A minibinder against a Nitrospirota response regulatory domain

The surface that this binder covers consists of an exposed helix, part partly charged and partly hydrophobic, and a neighboring loop that leads into another helix. It belongs to a response regulatory domain-containing protein from Nitrospirota. All structures and outcomes here come from computation, not from experiment.

Target sequence: MKILVVDDNKENLKLLNIIVESGGHITILARDGEEAVETAKREIPDLILMDIRMPKMDGIEAAKILKSEQSTAKIPIIALTAYAMIEEEEKLGKEWFDGYLTKPAGVKDILEVIDEITQQKGERYDTTD

Starting binder, 63 residues: MTILERLKEMLKEEYNDDPNIEEAFELAVNYLKERGKDPEENALTVQSKAIERYKEIKEKEAQ

In silico complex, binder last:
């Protein structure tokens, strides 16, 4: 699948890219919410993995824009959230996100949530490479 | 290459091959192993711990 990964921390973004690619996916990267929106409109990824806490445009703002536009509204969005903020951010962003991971997420946790969300769409075949 | 091996190479490049980052990386890996956790599975924790350990080493050298 083609997965847009969004994180403002350069080191986090590079490592998330490595992890997602290890699951057999193609990654596209963005470093803030504004870039995420622009890139999602251009690339139409199959799923977005997005950090909530970012400068400029945060992940909640980006998700709202993506969910309100016809071309990107159906793209599932998984939120990355810090443990300390999970309850508050879930209440604020619950309707804009299709899944949540707490940071620091494990390699398996990241790959499993990606698989879980795509199975809910009913577009995956178990025999597909 | 494993995820952990790729992470180590990334850190070395970002810190200009400062030997302190490699030491910090090894400390972070051992931190996970001492707690019975697989560093490969917990690569994001290894990254954050390595950066933390690097800063601690640099602060001690400045004293």
């Amino acid at each position: 699948m083609k997965i847009l990964v969004v994180d403002d921390n350069k080191e986090n973004l590079k490592l998330l890219n490595i992890i997602v690619e290890s699951g057999g996916h193609i990654t596209i990267l963005a470093r803030d919410g504004e870039e995420a929106v622009e890139t999602a409109k251009r690339e139409i990824p199959d799923l977005i993995l997005m950090d909530i806490r970012m400068p400029k445009m945060d992940g909640i703002e980006a998700a709202k824009i993506l969910k309100s536009e016809q071309s990107t509204a159906k793209i599932p969005i998984i939120a990355l959230t810090a443990y300390a903020m999970i309850e508050e951010e879930e209440k604020l962003g619950k309707e804009w996100f299709d899944g949540y991971l707490t940071k620091p997420a494990g390699v398996k946790d990241i790959l499993e949530v990606i698989d879980e969300i795509t199975q809910q769409k009913g577009e995956r075949y178990d025999t597909t490479d | 290459m494993t995820i952990l091996e790729r992470l180590k190479e990334m850190l070395k490049e970002e810190y200009n091959d400062d030997p302190n980052i490699e030491e910090a990386f090894e400390l972070a890996v051992n931190y996970l192993k001492e707690r019975g956790k697989d560093p490969e599975e917990n690569a994001l924790t290894v990254q954050s711990k390595a950066i933390e350990r690097y800063k601690e080493i640099k602060e001690k050298e400045a004293q």

On the target, the site spans K10 to S22 and K103 to I110. The binder meets it with its first and third helices and the loop before the third. Each candidate is made from the current lead, the best design so far, and compared with it.

With I3F, binding is predicted to be far worse than for the starting design. I3, in the binder's first helix, rests against the target's I18, I19, S22 and V107. The phenylalanine candidate has no reliable pose, so one can only infer that a rigid ring is too bulky for this mostly hydrophobic patch.

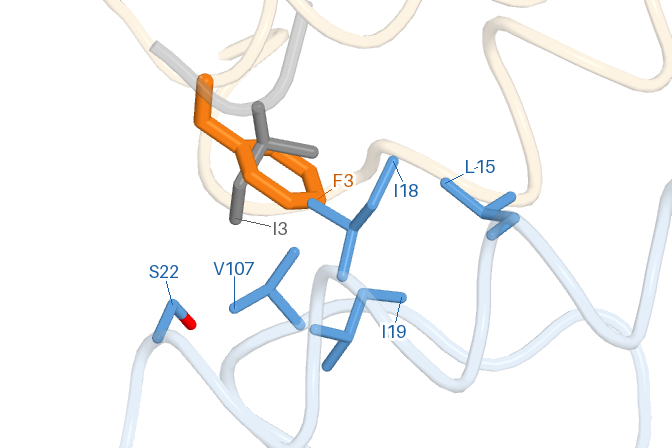
The I3F change near the target's I18, I19, S22 and V107, with the old side chain gray, the new one orange and target residues blue. Here and below, any dashes link polar atoms that lie close in one sampled model; the text follows the consensus of the predictions, so the two can differ.

E41I/T45F appears to compromise predicted binding severely. The binder's loop residue E41 hydrogen-bonds to the backbone of the target's V107 and K108, while T45, in the third helix, only grazes the target's P104. Isoleucine cannot form side-chain hydrogen bonds, but with two changes and no dependable pose the cause stays open.

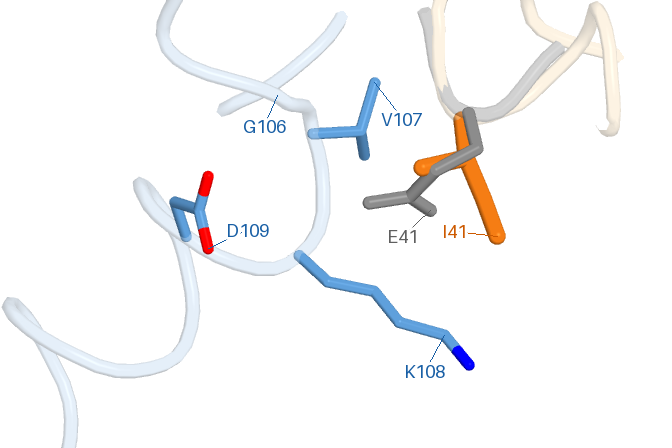
The E41I change beside the target's G106, V107, K108 and D109.

The computed effect of Q47R is reduced binding. Q47, in the binder's third helix, hydrogen-bonds to the backbone of the target's E11 and lies against E11 and L15. Arginine might seem a natural partner for a glutamate, yet the candidate cannot be placed with confidence, suggesting that fit matters more than charge here.

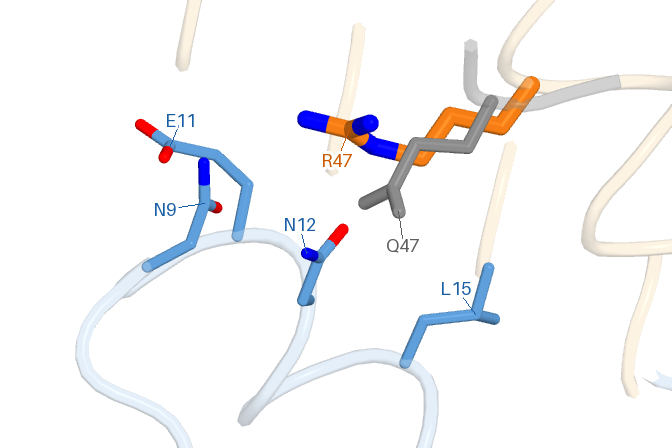
The Q47R change with the target's N9, E11, N12 and L15.

Carrying E40K/I51Y, the binder is expected to underperform the current lead. Both binder residues lie at the rim, E40 just reaching the target's V107 and I51 its E11. No reliable pose emerges, and such marginal contacts do not explain the loss.

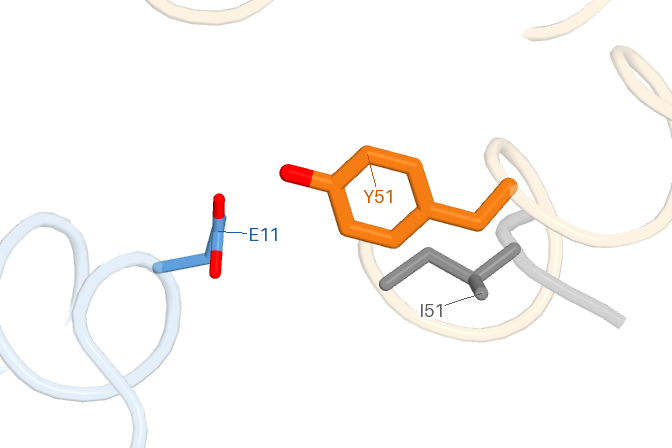
The I51Y change next to the target's E11.

For Q47S, predicted binding deteriorates sharply, again without a trustworthy pose. Serine is polar but probably too short to make glutamine's hydrogen bond while also covering the target's L15. Since arginine fares poorly too, the position seems sensitive to both length and shape.

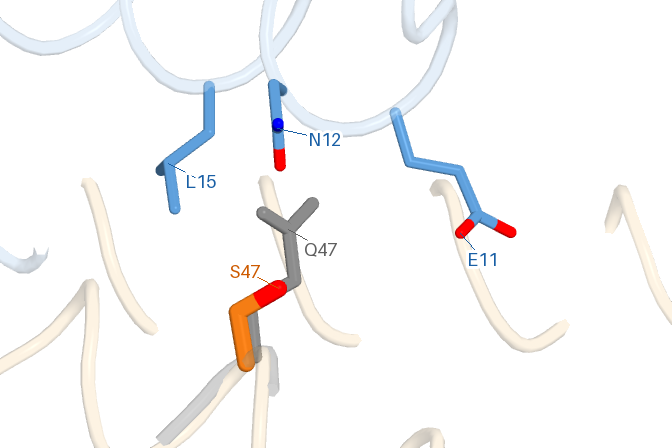
The Q47S change, laid onto the earlier design's pose, with the target's E11, N12 and L15.

Applied to the starting design, M10L/L44M is predicted to favor binding. Binder position 10 stays against the target's K14. At position 44, in the third helix, methionine keeps leucine's contacts with the target's L15, L16 and A105, gives up I19, and reaches K103 and P104. The binder's I51 also settles against the target's E11. A flexible, unbranched chain may suit the gap between helix and loop, though neither change is tested alone. This candidate becomes the current lead.

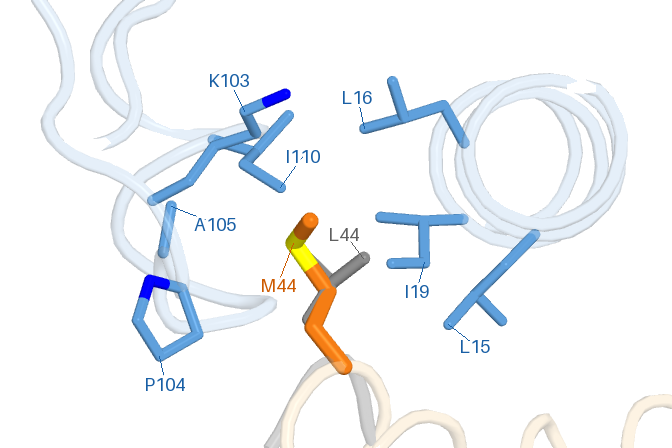
The L44M change among the target's L15, L16, I19, K103, P104 and A105.

Following R6H, the target is expected to be bound less well. In the current lead, R6 of the first helix lies on the target's I18 and forms a salt bridge with its E21. Histidine, shorter and mostly uncharged, keeps only the I18 contact, so the missing bridge is the likely cost.

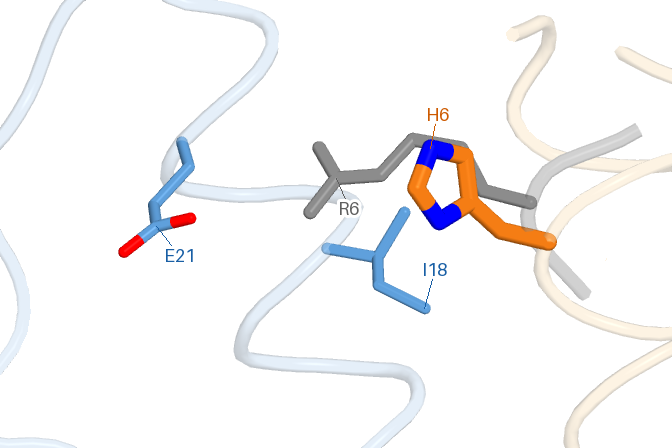
The R6H change with the target's I18 and E21.

E9D/L10F appears to boost modelled binding. Binder position 9 makes no lasting contact before or after, whereas F10 adds the target's E11 to the K14 contact that leucine made. The ring plausibly covers the aliphatic stems of both charged residues, although E9D may contribute indirectly. The binder's E14 loses its salt bridge with the target's K14 and now touches K10. Less favorably, the binder's R6 comes near the like-charged K14, and M44 leaves the target's K103. Both changes are carried forward.

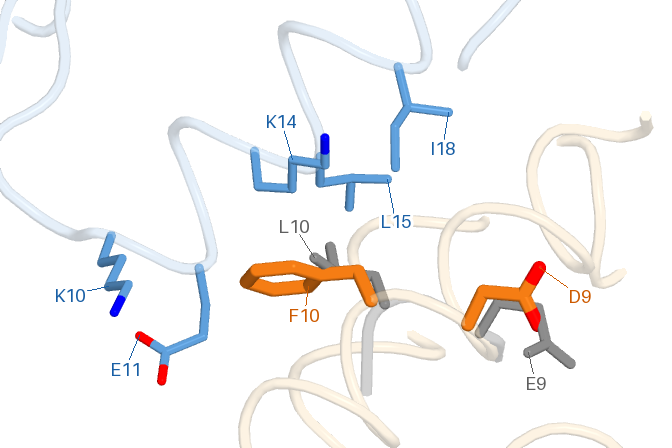
The L10F and E9D changes with the target's K10, E11, K14, L15 and I18.

The computed effect of F10I/Q47K is a large drop in binding. I10 touches the target's K14 and I18 but no longer E11, and K47 trades the hydrogen bond to the target's E11 backbone for one to N12. The binder's A43 and I51 also lose their contacts. A restored salt bridge between binder E14 and target K14 does not compensate, and either change could be responsible.

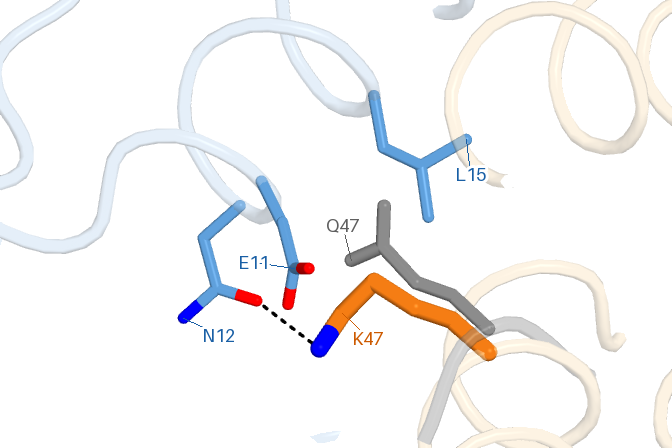
The Q47K change beside the target's E11, N12 and L15.

With I3R/M44H included, the binder is predicted to fall far behind the current lead, and no reliable pose is found. Both changes put polar groups on largely hydrophobic target surface, position 3 at I18, I19 and V107, and position 44 at L15, L16, P104 and A105. Burying them is probably costly, though their effects cannot be separated.

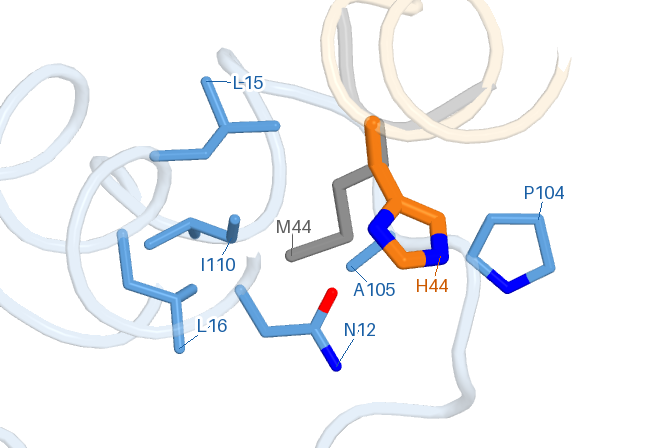
The M44H change, laid onto the earlier design's pose, with the target's L15, L16, P104 and A105.

For E40I/I51K, predicted binding weakens. The binder's I40 skims the target's V107 just as glutamate did, and K51 adds a salt bridge with the target's E11. Meanwhile the binder's I3 loses the target's I19. An ion pair at the rim, where water competes, may be worth less than that hydrophobic contact.

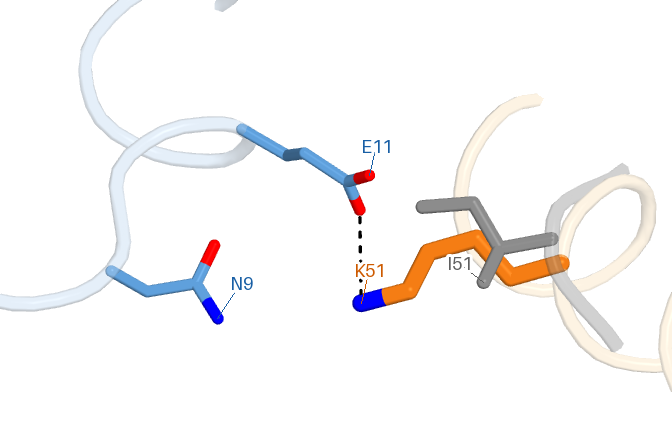
The I51K change with the target's N9 and E11.

Applied to the current lead, L7Y favors binding in the prediction. L7, in the first helix, touches only the target's L15. Tyrosine lies against E11, K14, L15 and I18 and hydrogen-bonds to the E11 backbone, so a broad ring with a polar tip seems well matched to this mixed surface. The binder's Y15 now presses on the target's E11, while Q47 and I51 cease to. The binder's E14 is no longer close to that like charge, and M44 regains the target's K103. This candidate becomes the current lead.

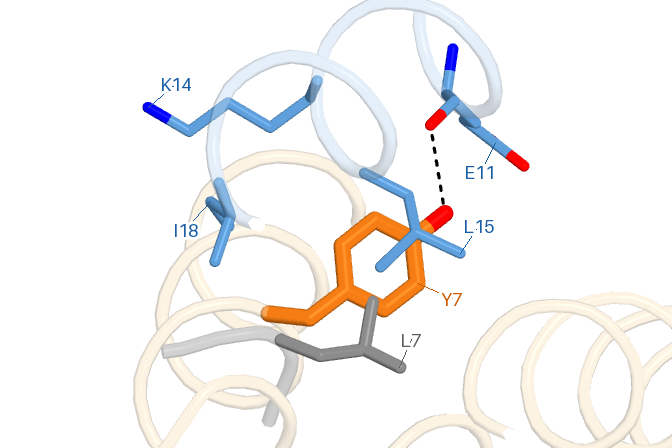
The L7Y change with the target's E11, K14, L15 and I18.

Following Y7L/N16G, the target is predicted to be bound less well. Leucine again reaches only the target's L15, the hydrogen bond disappears, and binder E14 returns to the vicinity of target E11. The binder's loop position 16 has no steady contact either way. Glycine could loosen that loop, but undoing the tyrosine gain is sufficient to explain the result.

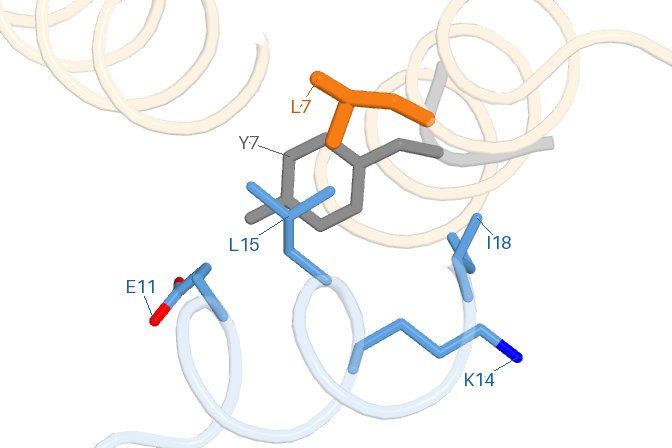
The Y7L change with the target's E11, K14, L15 and I18.

A24G/Q47N appears to compromise modelled binding. In the current lead, Q47 hydrogen-bonds to both the target's N12 and its E11 backbone. The shorter asparagine keeps N12 and the L15 contact but loses the backbone bond, and the binder's Y7 loses its own. A24, in the binder's second helix, makes no steady target contact, but glycine there may destabilize the helix, so both changes remain suspect.

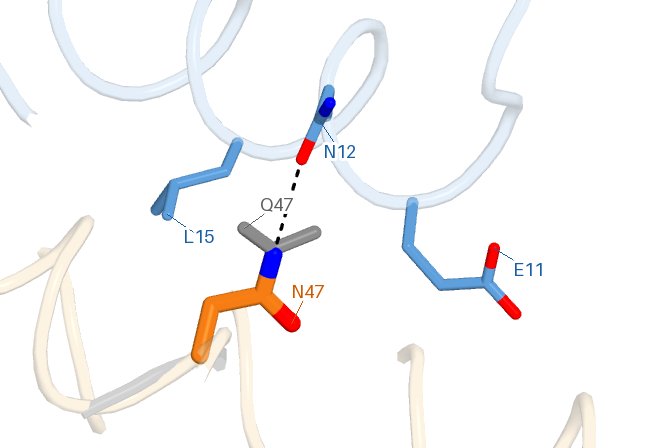
The Q47N change beside the target's E11, N12 and L15.

The computed effect of L11V/Y15F is much weaker binding, with no dependable pose. The binder's L11 and Y15 both rest against the target's E11, and Y15 hydrogen-bonds to it. Phenylalanine lacks the hydroxyl, while valine is shorter and less suited to a helix; either could unsettle this end of the interface.

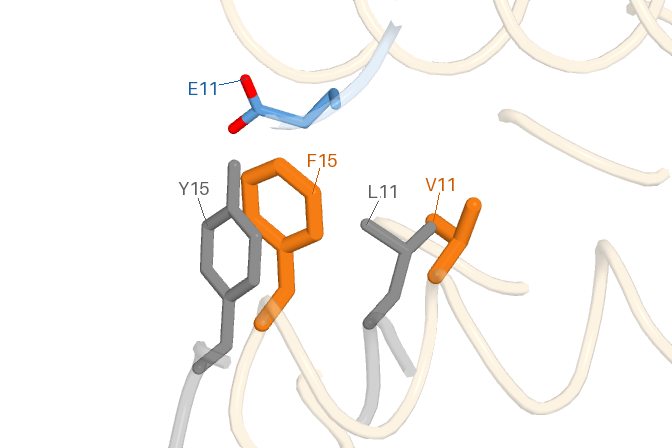
The Y15F and L11V changes around the target's E11.

With E41I/M44L, the binder is expected to underperform the current lead by a wide margin. I41 retains the main-chain hydrogen bond to the target's V107 and still touches K108, but loses glutamate's other bonds to the V107 and K108 backbone and its packing against G106 and V107. L44 exchanges the target's K103 for I19. Glutamate probably caps exposed backbone amides at the start of the target helix, which isoleucine cannot do, although E41I is never tested alone.

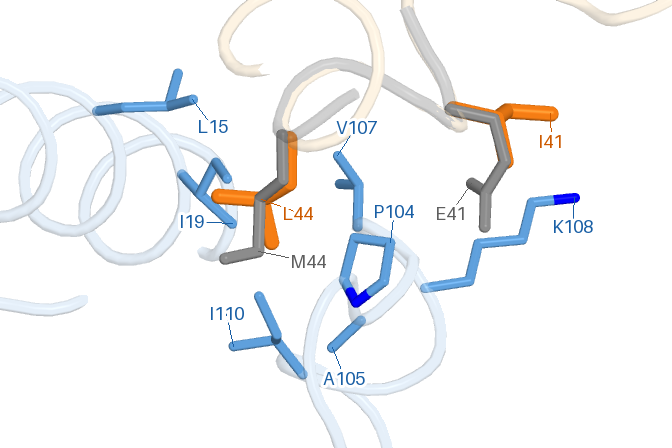
The M44L and E41I changes with the target's L15, I19, P104, A105, V107 and K108.

The best design overall is the candidate that introduced L7Y, which differs from the start by L7Y/E9D/M10F/L44M. It is predicted to bind far better than the starting design, with a confidently modelled interface.

Final binder: MTILERYKDFLKEEYNDDPNIEEAFELAVNYLKERGKDPEENAMTVQSKAIERYKEIKEKEAQ

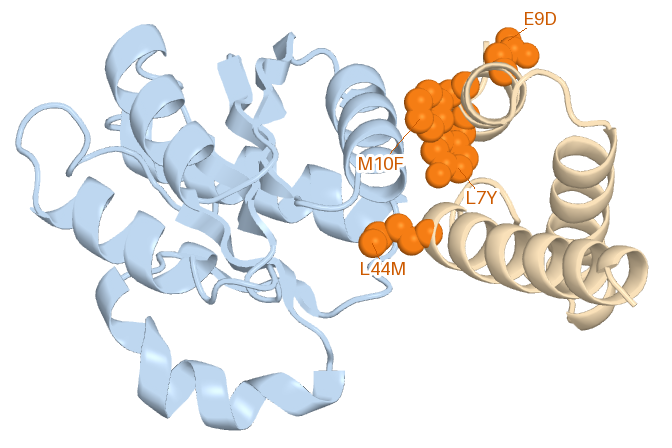
The final complex, with the target pale blue, the binder pale orange and the side chains that differ from the start as orange spheres.

Against this target, the predictions favor aromatic cover for the E11 to I18 stretch of its helix: tyrosine at binder position 7 and, on less direct evidence, phenylalanine at 10. They favor isoleucine at 3 for the target's I18, I19 and V107, and, tentatively, methionine at 44 between the target's L15 and its K103 to A105 loop.

The favored polar residues on the binder are Q47 for the target's E11 backbone and N12, R6 for its E21, and, judging from paired changes, E41 for the V107 and K108 backbone and Y15 for E11. The predictions argue against a ring at position 3, polar groups at 3 and 44 together, longer or shorter substitutes for Q47, and relying on a new salt bridge at the rim.